User: The target is septation protein SpoVG from an unclassified Rhizobium.

Target sequence: MKVIHIQRVPAQPGKAIRALACFDLEFSADVRMFGLKLMAAPDGRRIVYAPSANGGRRLATFSPELSATIADIANSELERAKNSHGSNPRL

Starting antibody Fv, numbered sequentially along each chain: VH: EVQLQQSGAELVKPGASVKISCKASGYTFTKYFMNWVKQSRGKSLEWIGYIDPENGNTNYNQRFKGKATLTVDKSSSTAYIQLNSLTSEDSAVYYCARTLSKRYYAMLYWGQGTSVTVSS VL: DIVMTQTTSSLSASLGDRVTISCRASQDVFDFLNWYQQKPDGTVKLLLYYAFALASGVPSRFSGSGSGTDYSLTISNLEPEDIATYYCQQDFSGLQTFGGGTKLEIK

Backbone model:
């Protein structure tokens, strides 16, 4: 399971929860999912948000264990992107 | 088998302090947060706070800062809550409850509860 | 603080009924919503966490639904042991709050 594409979202001060990145995910050779979000909870936990349709309907749900795994993979990829000398941290 | 065994009921006078114990067994004590929850008679559950037994770090409901102090003893796998300056408003059942994990704070295992009665 | 509201404080139903208990959060909790059962003797049991996930040993007749601020617990085939008070609770902020509870009685 790996990140195909990840794009940092600029910080949004004053929000209880913040989007950190949007990303696309290859679950396996047979399954890809697009438009996931990596979120930061107020206590610093990283959470993953599945894609939503127009009108807010959730298009997928994950088991708690899979959700945690996806969040860890996405967070690790975001840290790699920071360390690759991408010179535009809006941080 | 995971078990949380709490100390017995307390009958105390206003202005006193009480310390309730919660002895954990059947799991690695430092791998999960321990919560404390208050329930007054006929009322809802009310979250007091949690403690991380690994390092002693706490997170309190603001309403209980100054009232409650959470501690642990790692060598005995025991969590404690101390309640200070007791009033009749503190009369309740107090539960300890262990999280499901450090990512999902749902309270999976609960102690049996400890009744505290503050009477004149 | 995130306020959790269970508008229905008491509910009566017949054995075998499908029962839905509602919970509203004052802001989005991003599926960090849990459901608990408290029996009349005071024992508390986790039913659901992360809005949809059954805790170990919980019968499949319990299910969760909702997103954002509006969540529900459904019991699809009411059994006598389901006499209890049901609480929702959010844990997304680290500052956790419970709903007021919904007491379920069987006619």
């Amino acid at each position: 399971m790996k990140v195909i594409h990840i794009q940092r979202v600029p910080a949004q001060p004053g929000k209880a929860i913040r989007a950190l990145a949007c990303f696309d995910l290859e679950f396996s050779a047979d399954v890809r999912m697009f438009g996931l979000k990596l979120m930061a909870a107020p206590d610093g936990r990283r959470i993953v948000y599945a894609p939503s349709a127009n009108g807010g309907r959730r298009l997928a749900t994950f088991s708690p264990e899979l959700s945690a795994t996806i969040a860890d993979i996405a967070n690790s990829e975001l840290e790699r992107a920071k360390n690759s000398h991408g010179s535009n941290p809006r941080l | 088998e995971v078990q949380l065994q709490q100390s017995g009921a307390e009958l105390v006078k206003p202005g006193a302090s009480v310390k309730i114990s919660c002895k954990a067994s059947g799991y690695t004590f430092t791998k999960y947060f321990m919560n404390w929850v208050k329930q007054s008679r006929g009322k809802s559950l009310e979250w007091i706070g949690y403690i991380d037994p690994e390092n002693g770090n706490t997170n309190y409901n603001q309403r209980f800062k100054g009232k409650a102090t959470l501690t642990v003893d790692k060598s005995s796998s025991t969590a404690y809550i101390q309640l200070n300056s007791l009033t009749s408003e503190d009369s309740a059942v107090y539960y300890c409850a262990r999280t499901l994990s450090k990512r999902y704070y749902a309270m999976l295992y609960w102690g049996q509860g400890t009744s505290v009665t503050v009477s004149s | 603080d995130i306020v959790m509201t269970q508008t229905t404080s008491s509910l009566s139903a017949s054995l075998g009924d499908r029962v839905t208990i509602s919970c509203r959060a004052s802001q989005d909790v991003f599926d960090f919503l849990n459901w608990y059962q408290q029996k009349p003797d005071g024992t508390v049991k986790l039913l659901l966490y992360y809005a949809f996930a059954l805790a170990s040993g919980v019968p499949s007749r319990f299910s969760g639904s909702g997103s954002g601020t509006d969540y529900s617990l459904t019991i699809s085939n009411l059994e006598p042991e389901d006499i209890a008070t049901y609480y929702c609770q959010q844990d997304f902020s680290g500052l956790q709050t419970f709903g007021g509870g919904t007491k379920l009685e069987i006619k």

Reply: All structures and binding outcomes here are computer predictions, not measurements.

User: The first round is heavy p.Arg103His/light p.Phe32Leu. Heavy Arg103, in CDR-H3, has a salt bridge to target Asp72, a backbone hydrogen bond to Arg45 and contact with Ala68. Light Phe32, in CDR-L1, rests on target Ile47. True or false: the variant is predicted to outperform the starting sequence.

Reply: False, they roughly tie, so the parent sequence stays. His103 only grazes target Arg45 and Arg46, while Leu32 still covers Ile47. New bonds from light Tyr49 to target Phe62 and light Asp91 to target Arg45 may offset the losses.

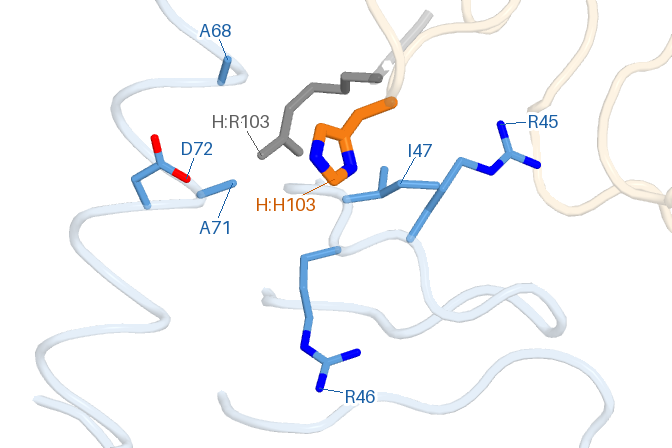
Heavy p.Arg103His near target Arg45, Arg46 and Asp72, with the old side chain gray, the new one orange and target residues blue. In every panel, a dashed line is a polar contact in that particular model; the text goes by what most predictions agree on, which may be fewer bonds.

User: Next is light p.Tyr50Leu/p.Ser56Asn, in CDR-L2. Tyr50 brushes target Val48 and Phe62, and Ser56 has no lasting contact. Does predicted binding go down?

Reply: No, it stays about level, and neither mutation is kept. Leu50 leans on target Tyr49, and Asn56 finds no partner. A few contacts form elsewhere, apparently to little effect.

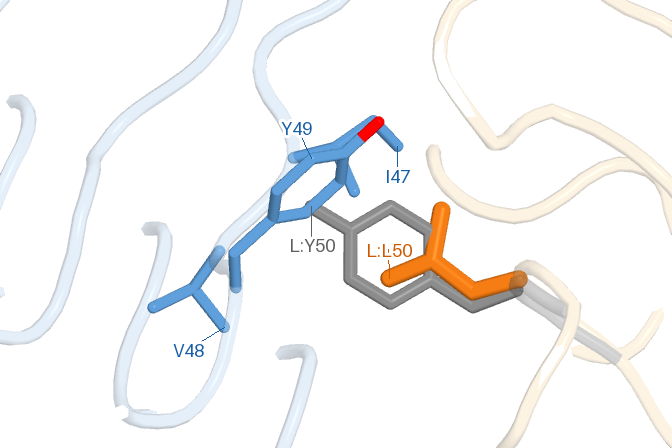
Light p.Tyr50Leu near target Ile47, Val48 and Tyr49, with the old binder overlaid on the new complex.

User: Light Ser93, in CDR-L3, skims target Pro42, Asp43 and Arg45. What's p.Ser93Pro likely to do to predicted binding?

Reply: Likely nothing, so Ser93 stays. Proline settles against target Ile17 and Pro42, but neighboring light Phe92 loses its contact with that same proline, which suggests an even trade.

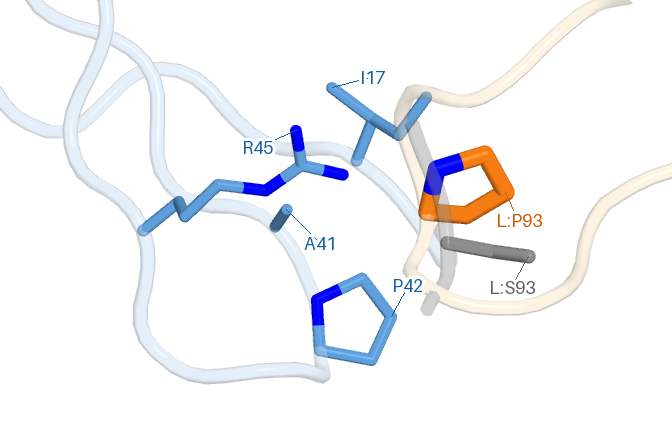
Light p.Ser93Pro near target Ile17 and Pro42.

User: Light Asp31, in CDR-L1, forms a salt bridge with target Arg58. True or false: p.Asp31Asn is predicted to outperform the parent sequence.

Reply: False, it underperforms and is dropped. No reliable bound structure emerges. Asparagine is nearly the same size but neutral, so the missing charge is the likely cause.

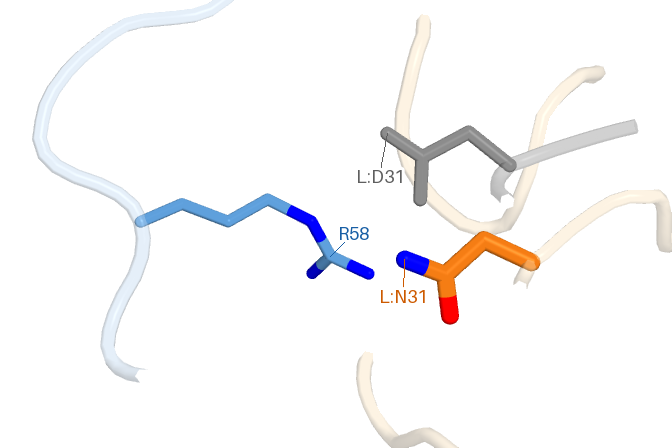
Light p.Asp31Asn near target Arg58.

User: With light p.Asp31Lys replacing that same partner of target Arg58, does predicted binding go down?

Reply: Yes, sharply, and the placement is again uncertain. Lysine removes the attraction and probably adds repulsion against the arginine. Asp31 stays.

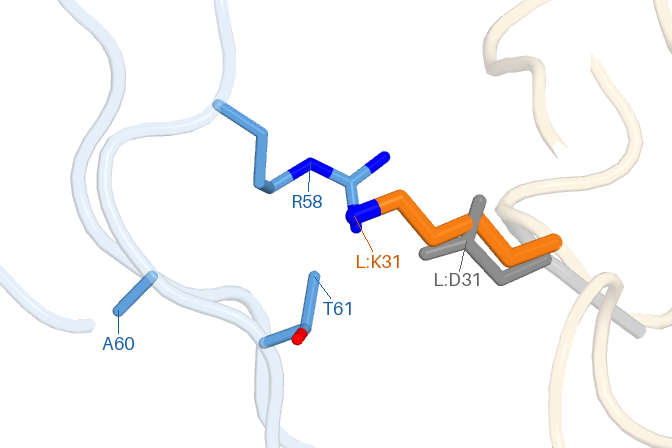
Light p.Asp31Lys near target Arg58 and Thr61, with the variant overlaid on the earlier complex.

User: And what's light p.Asp31Ile, also facing target Arg58, likely to do to predicted binding?

Reply: Likely diminish it greatly, so it is discarded. The complex is too uncertain to read, but a branched hydrocarbon offers arginine neither charge nor hydrogen bonds, which may explain why it fares worse than asparagine.

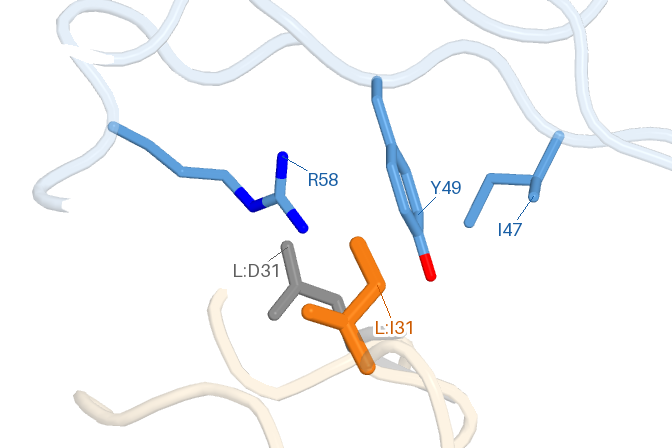
Light p.Asp31Ile near target Ile47, Tyr49 and Arg58.

User: Now heavy p.Arg103His/p.Tyr105Ile. Arg103 contacts target Arg45, Ala68 and Asp72, while Tyr105 hydrogen-bonds to target Asp43 and lies against Arg45. True or false: the variant is predicted to outperform the parent sequence.

Reply: True, and it becomes the parent sequence. The antibody shifts. His103 lies against target Arg45 and Arg46, hydrogen-bonding to the latter's backbone, and Ile105 retains contact with Arg45. Heavy Tyr104 leaves target Pro64 for Ile47 and Ala68 and bonds to the Val48 backbone. The smaller pair may let CDR-H3 fit this strand more closely, though the round cannot credit either mutation alone.

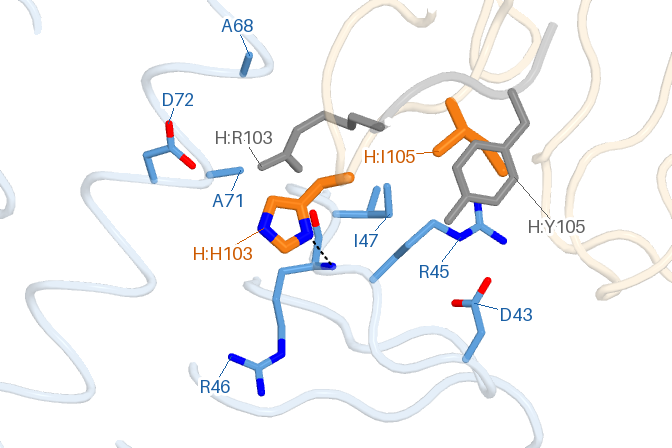
Heavy p.Arg103His/p.Tyr105Ile near target Asp43, Arg45, Arg46 and Asp72.

User: Consider light p.Phe32Arg/p.Phe92Tyr. Phe32 now touches target Ile17, Ala41, Arg45 and Ile47. Phe92 touches target Ile17 and Pro42, with a backbone hydrogen bond to Arg45. Does predicted binding go down?

Reply: Yes, steeply, with no dependable binding arrangement, and both are dropped. A charge and a hydroxyl probably suit this largely nonpolar patch poorly, but their effects cannot be separated.

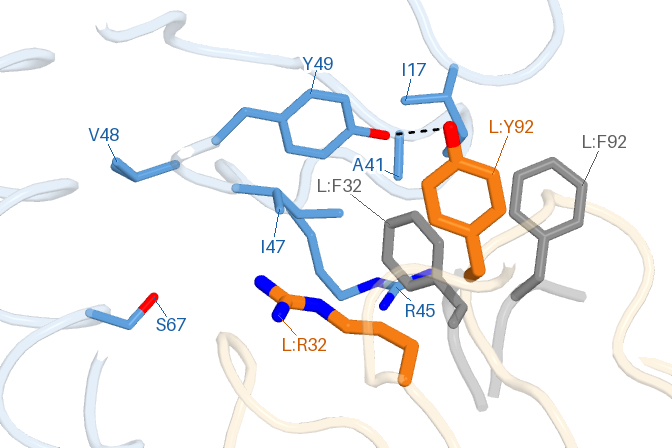
Light p.Phe32Arg/p.Phe92Tyr near target Ile17, Ala41, Arg45 and Ile47.

User: Light Asp31 pairs with target Arg58, and light Asp91, in CDR-L3, has a salt bridge and a backbone hydrogen bond to target Arg45. What's p.Asp31Arg/p.Asp91Thr likely to do to predicted binding?

Reply: Likely diminish it severely, so the parent sequence stands. No trustworthy complex is found. Both arginines lose their acidic partners, but the earlier results at light 31 suggest that mutation alone could account for the fall.

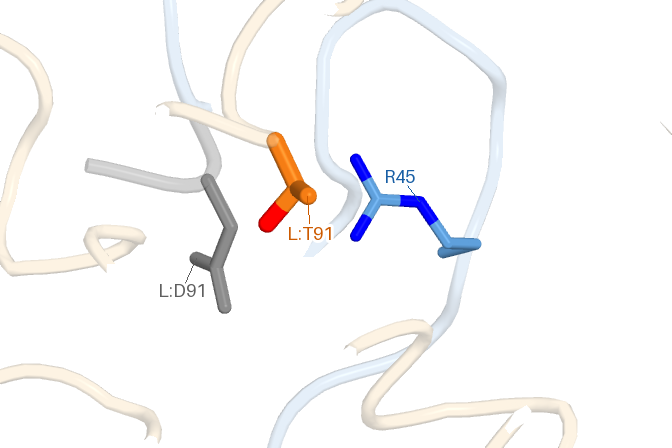
Light p.Asp91Thr near target Arg45.

User: Light Ser56 now hydrogen-bonds to target Glu65. True or false: p.Ser56Asn alone is predicted to outperform the parent sequence.

Reply: True, and it is carried forward. Asn56 keeps that bond and also reaches target Pro64. The shifted antibody seems to bring the longer side chain within range, whereas in round two it had no partner.

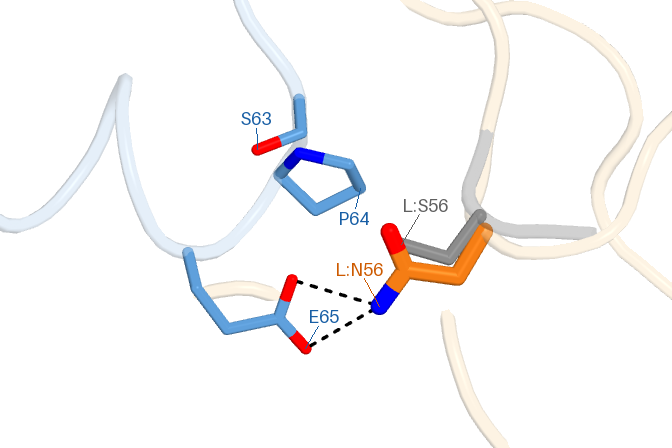
Light p.Ser56Asn near target Pro64 and Glu65.

User: Light Tyr50 now touches target Ile47, Tyr49 and Arg58, hydrogen-bonding to the last two. After p.Tyr50Leu, does predicted binding go down?

Reply: No, it goes up instead, and Leu50 joins the parent sequence. Leucine touches only target Ile47, and light Asp91 loses its salt bridge. However, heavy Tyr104 reaches target Ala71, light Phe92 reaches target Ala16, and light Phe30 gains a backbone hydrogen bond with target Tyr49. Removing the ring may let the surrounding loops settle better.

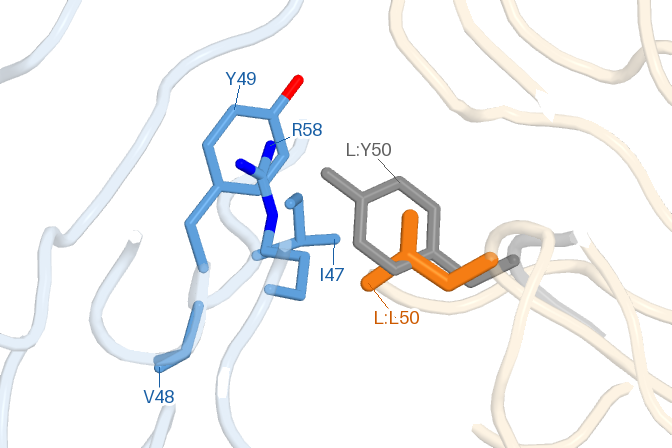
Light p.Tyr50Leu near target Ile47, Tyr49 and Arg58.

User: Heavy Glu54, in CDR-H2, has no stable contact, and light Asp91 keeps its backbone hydrogen bond to target Arg45. What's heavy p.Glu54Gly/light p.Asp91Glu likely to do to predicted binding?

Reply: Likely diminish it, so neither is kept. Gly54 also makes no stable contact, while Glu91 keeps the hydrogen bond and adds a salt bridge to target Arg45. These contacts don't explain the decline.

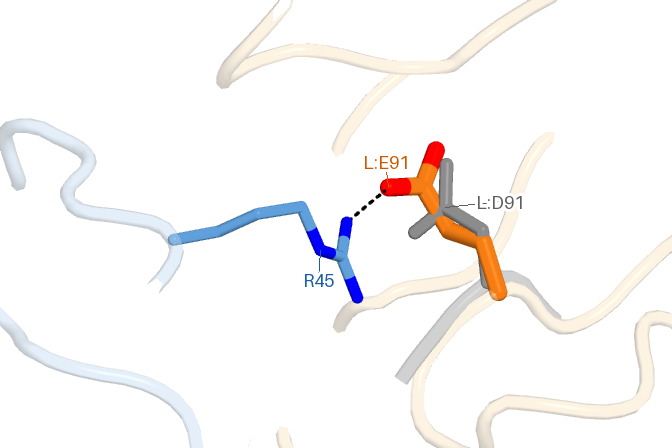
Light p.Asp91Glu near target Arg45.

User: Light Phe52, in CDR-L2, lies against target Arg58. Light Phe92 covers target Ala16 and Pro42 and has its backbone bond to Arg45. True or false: p.Phe52Lys/p.Phe92Gln is predicted to outperform the parent sequence.

Reply: False, it underperforms badly, has no well-defined placement and is dropped. Lysine may repel target Arg58, and glutamine may cover the nonpolar loop residues poorly. Either could be responsible.

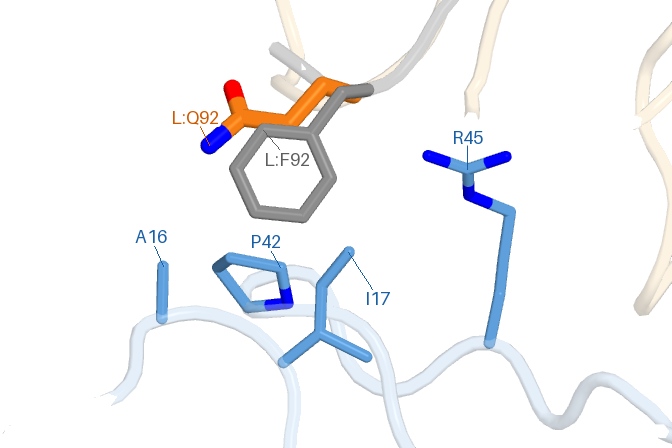
Light p.Phe92Gln near target Ala16, Ile17 and Pro42.

User: Heavy His103 sits against target Arg45 and Arg46 and bonds to the Arg46 backbone. With the reversion p.His103Arg, does predicted binding go down?

Reply: Yes, so histidine stays. Arg103 regains the salt bridge to target Asp72 and touches Asn75, but gives up the strand contacts, and heavy Leu108 loses target Pro64. In this background, holding the strand appears more valuable than reaching the helix.

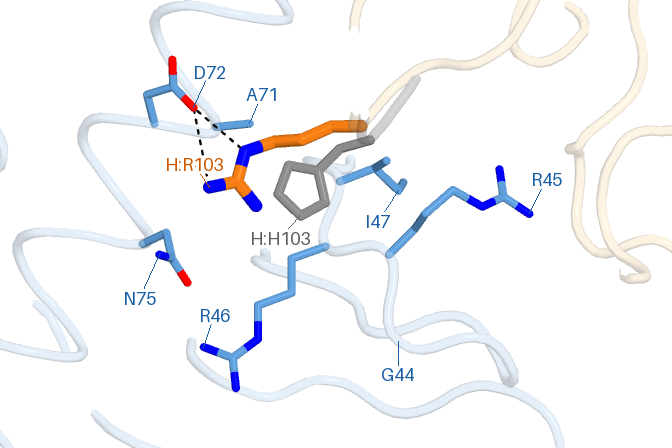
Heavy p.His103Arg near target Arg45, Arg46, Asp72 and Asn75.

User: What's light p.Asp91Glu alone likely to do to predicted binding, with Asp91 still making its backbone bond to target Arg45?

Reply: Likely diminish it, so Asp91 stays. Glu91 again adds the salt bridge, and this time light Phe92 loses its backbone bond to target Arg45. This mutation could explain round twelve by itself. The extra methylene may strain CDR-L3, though that is uncertain because the Phe92 bond survived there.

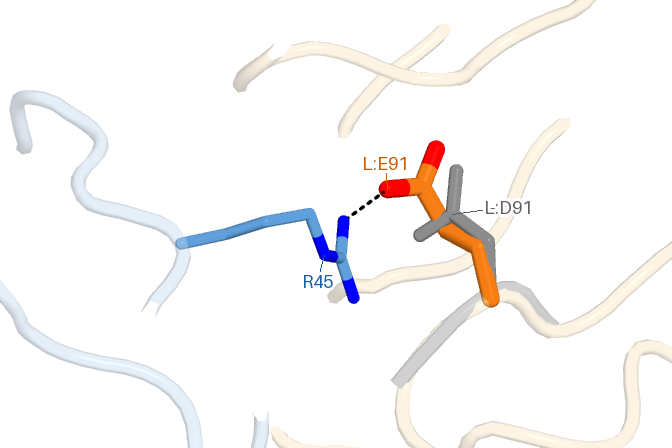
Light p.Asp91Glu on its own, near target Arg45.

User: Next is light p.Phe32Val/p.Tyr49Ser. Phe32 touches target Ile17, Ala41 and Ile47. Tyr49, a framework residue, rests on target Pro64 and Ser67 and hydrogen-bonds to Ser67 and the backbones of Phe62 and Ser63. True or false: the variant is predicted to outperform the parent sequence.

Reply: False, it falls far behind and is discarded. Val32 retains only target Ile47, Ser49 only target Pro64, and nearby contacts rearrange. Serine is probably too short for the tyrosine's hydrogen bonds, though valine may share the blame.

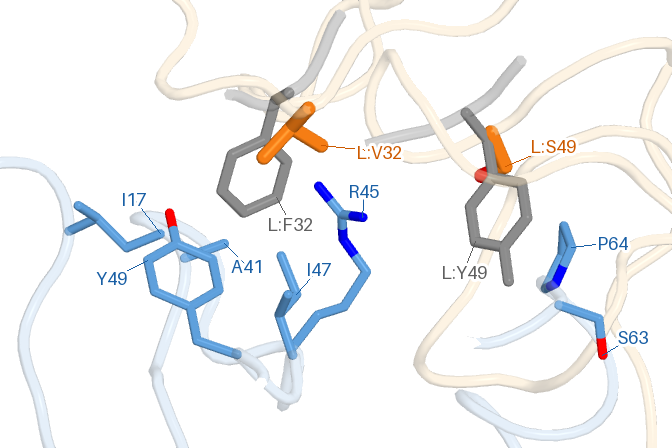
Light p.Phe32Val/p.Tyr49Ser near target Ile17, Ile47, Ser63 and Pro64.

User: Light Ala53, in CDR-L2, touches target Thr61, and light Phe92 still meets target Ala16, Pro42 and Arg45. After p.Ala53Leu/p.Phe92Asn, does predicted binding go down?

Reply: Yes, by a lot, with no reliable structure, and neither is kept. Leucine may crowd target Thr61, and asparagine removes a broad nonpolar surface. Each more polar replacement of Phe92 has fared badly, but always alongside another mutation.

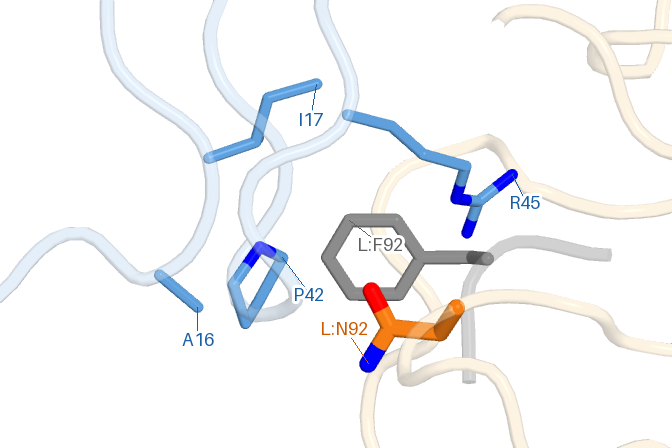
Light p.Phe92Asn near target Ala16, Ile17 and Pro42.

User: Light Phe32 touches target Ile17, Ala41 and Ile47, while light Ala55, in CDR-L2, just grazes target Pro64. What's p.Phe32Leu/p.Ala55Ser likely to do to predicted binding?

Reply: Likely enhance it, and both are kept. Leu32 touches only target Ile47, and Ser55 remains marginal. Heavy His103 loses contact with target Arg45, while light Asp91 regains its salt bridge to it. Leucine may leave room for that pairing, also seen in round one, but neither mutation is isolated.

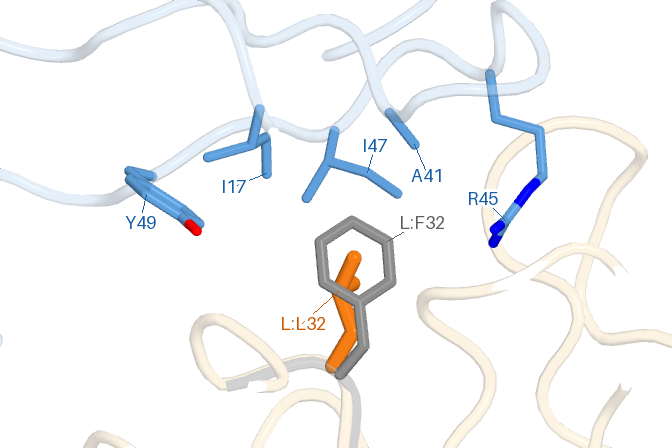
Light p.Phe32Leu near target Ile17, Ala41, Arg45 and Ile47.

User: Which design is best overall?

Reply: That last variant, carrying heavy p.Arg103His/p.Tyr105Ile and light p.Phe32Leu/p.Tyr50Leu/p.Ala55Ser/p.Ser56Asn. Its interface is confidently modelled, and it is predicted to bind far better than the starting design.

Final sequence: VH: EVQLQQSGAELVKPGASVKISCKASGYTFTKYFMNWVKQSRGKSLEWIGYIDPENGNTNYNQRFKGKATLTVDKSSSTAYIQLNSLTSEDSAVYYCARTLSKHYIAMLYWGQGTSVTVSS VL: DIVMTQTTSSLSASLGDRVTISCRASQDVFDLLNWYQQKPDGTVKLLLYLAFALSNGVPSRFSGSGSGTDYSLTISNLEPEDIATYYCQQDFSGLQTFGGGTKLEIK

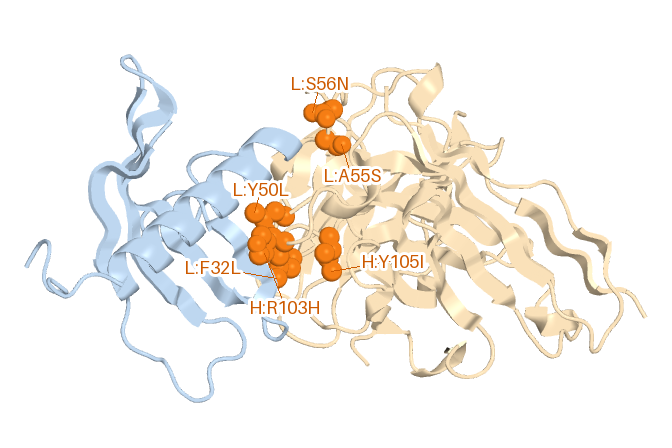
The whole final complex, with the target pale blue, the binder pale orange and side chains that differ from the start as orange spheres.

User: What does this target want from a binder?

Reply: The predictions favor short acidic partners for two target arginines: light Asp31 for Arg58, and light Asp91 for Arg45. Along the target strand from Arg45 to Tyr49, they favor backbone hydrogen bonds from heavy His103 and Tyr104 and light Phe30 and Phe92, with compact hydrophobic side chains beside them. Heavy Ile105 meets target Arg45, and light Leu32 and Leu50 meet target Ile47.

The best model also keeps aromatic rings at light 30 and 92 over target Ala16, Ile17 and Pro42, and at light 52 against target Arg58. Light Tyr49 hydrogen-bonds around the start of the target helix, where light Asn56 and heavy Leu100 and Leu108 surround Pro64.

The predictions argue against neutral or positive residues at light 31, glutamate at light 91 and a return to arginine at heavy 103. Less certainly, since these mutations came in pairs, they disfavor polar replacements at light 92, positive charge at light 32 or 52, serine at light 49 and extra bulk at light 53. They also favor overall fit above any added salt bridge, and a mutation that looks neutral may help once the antibody sits differently.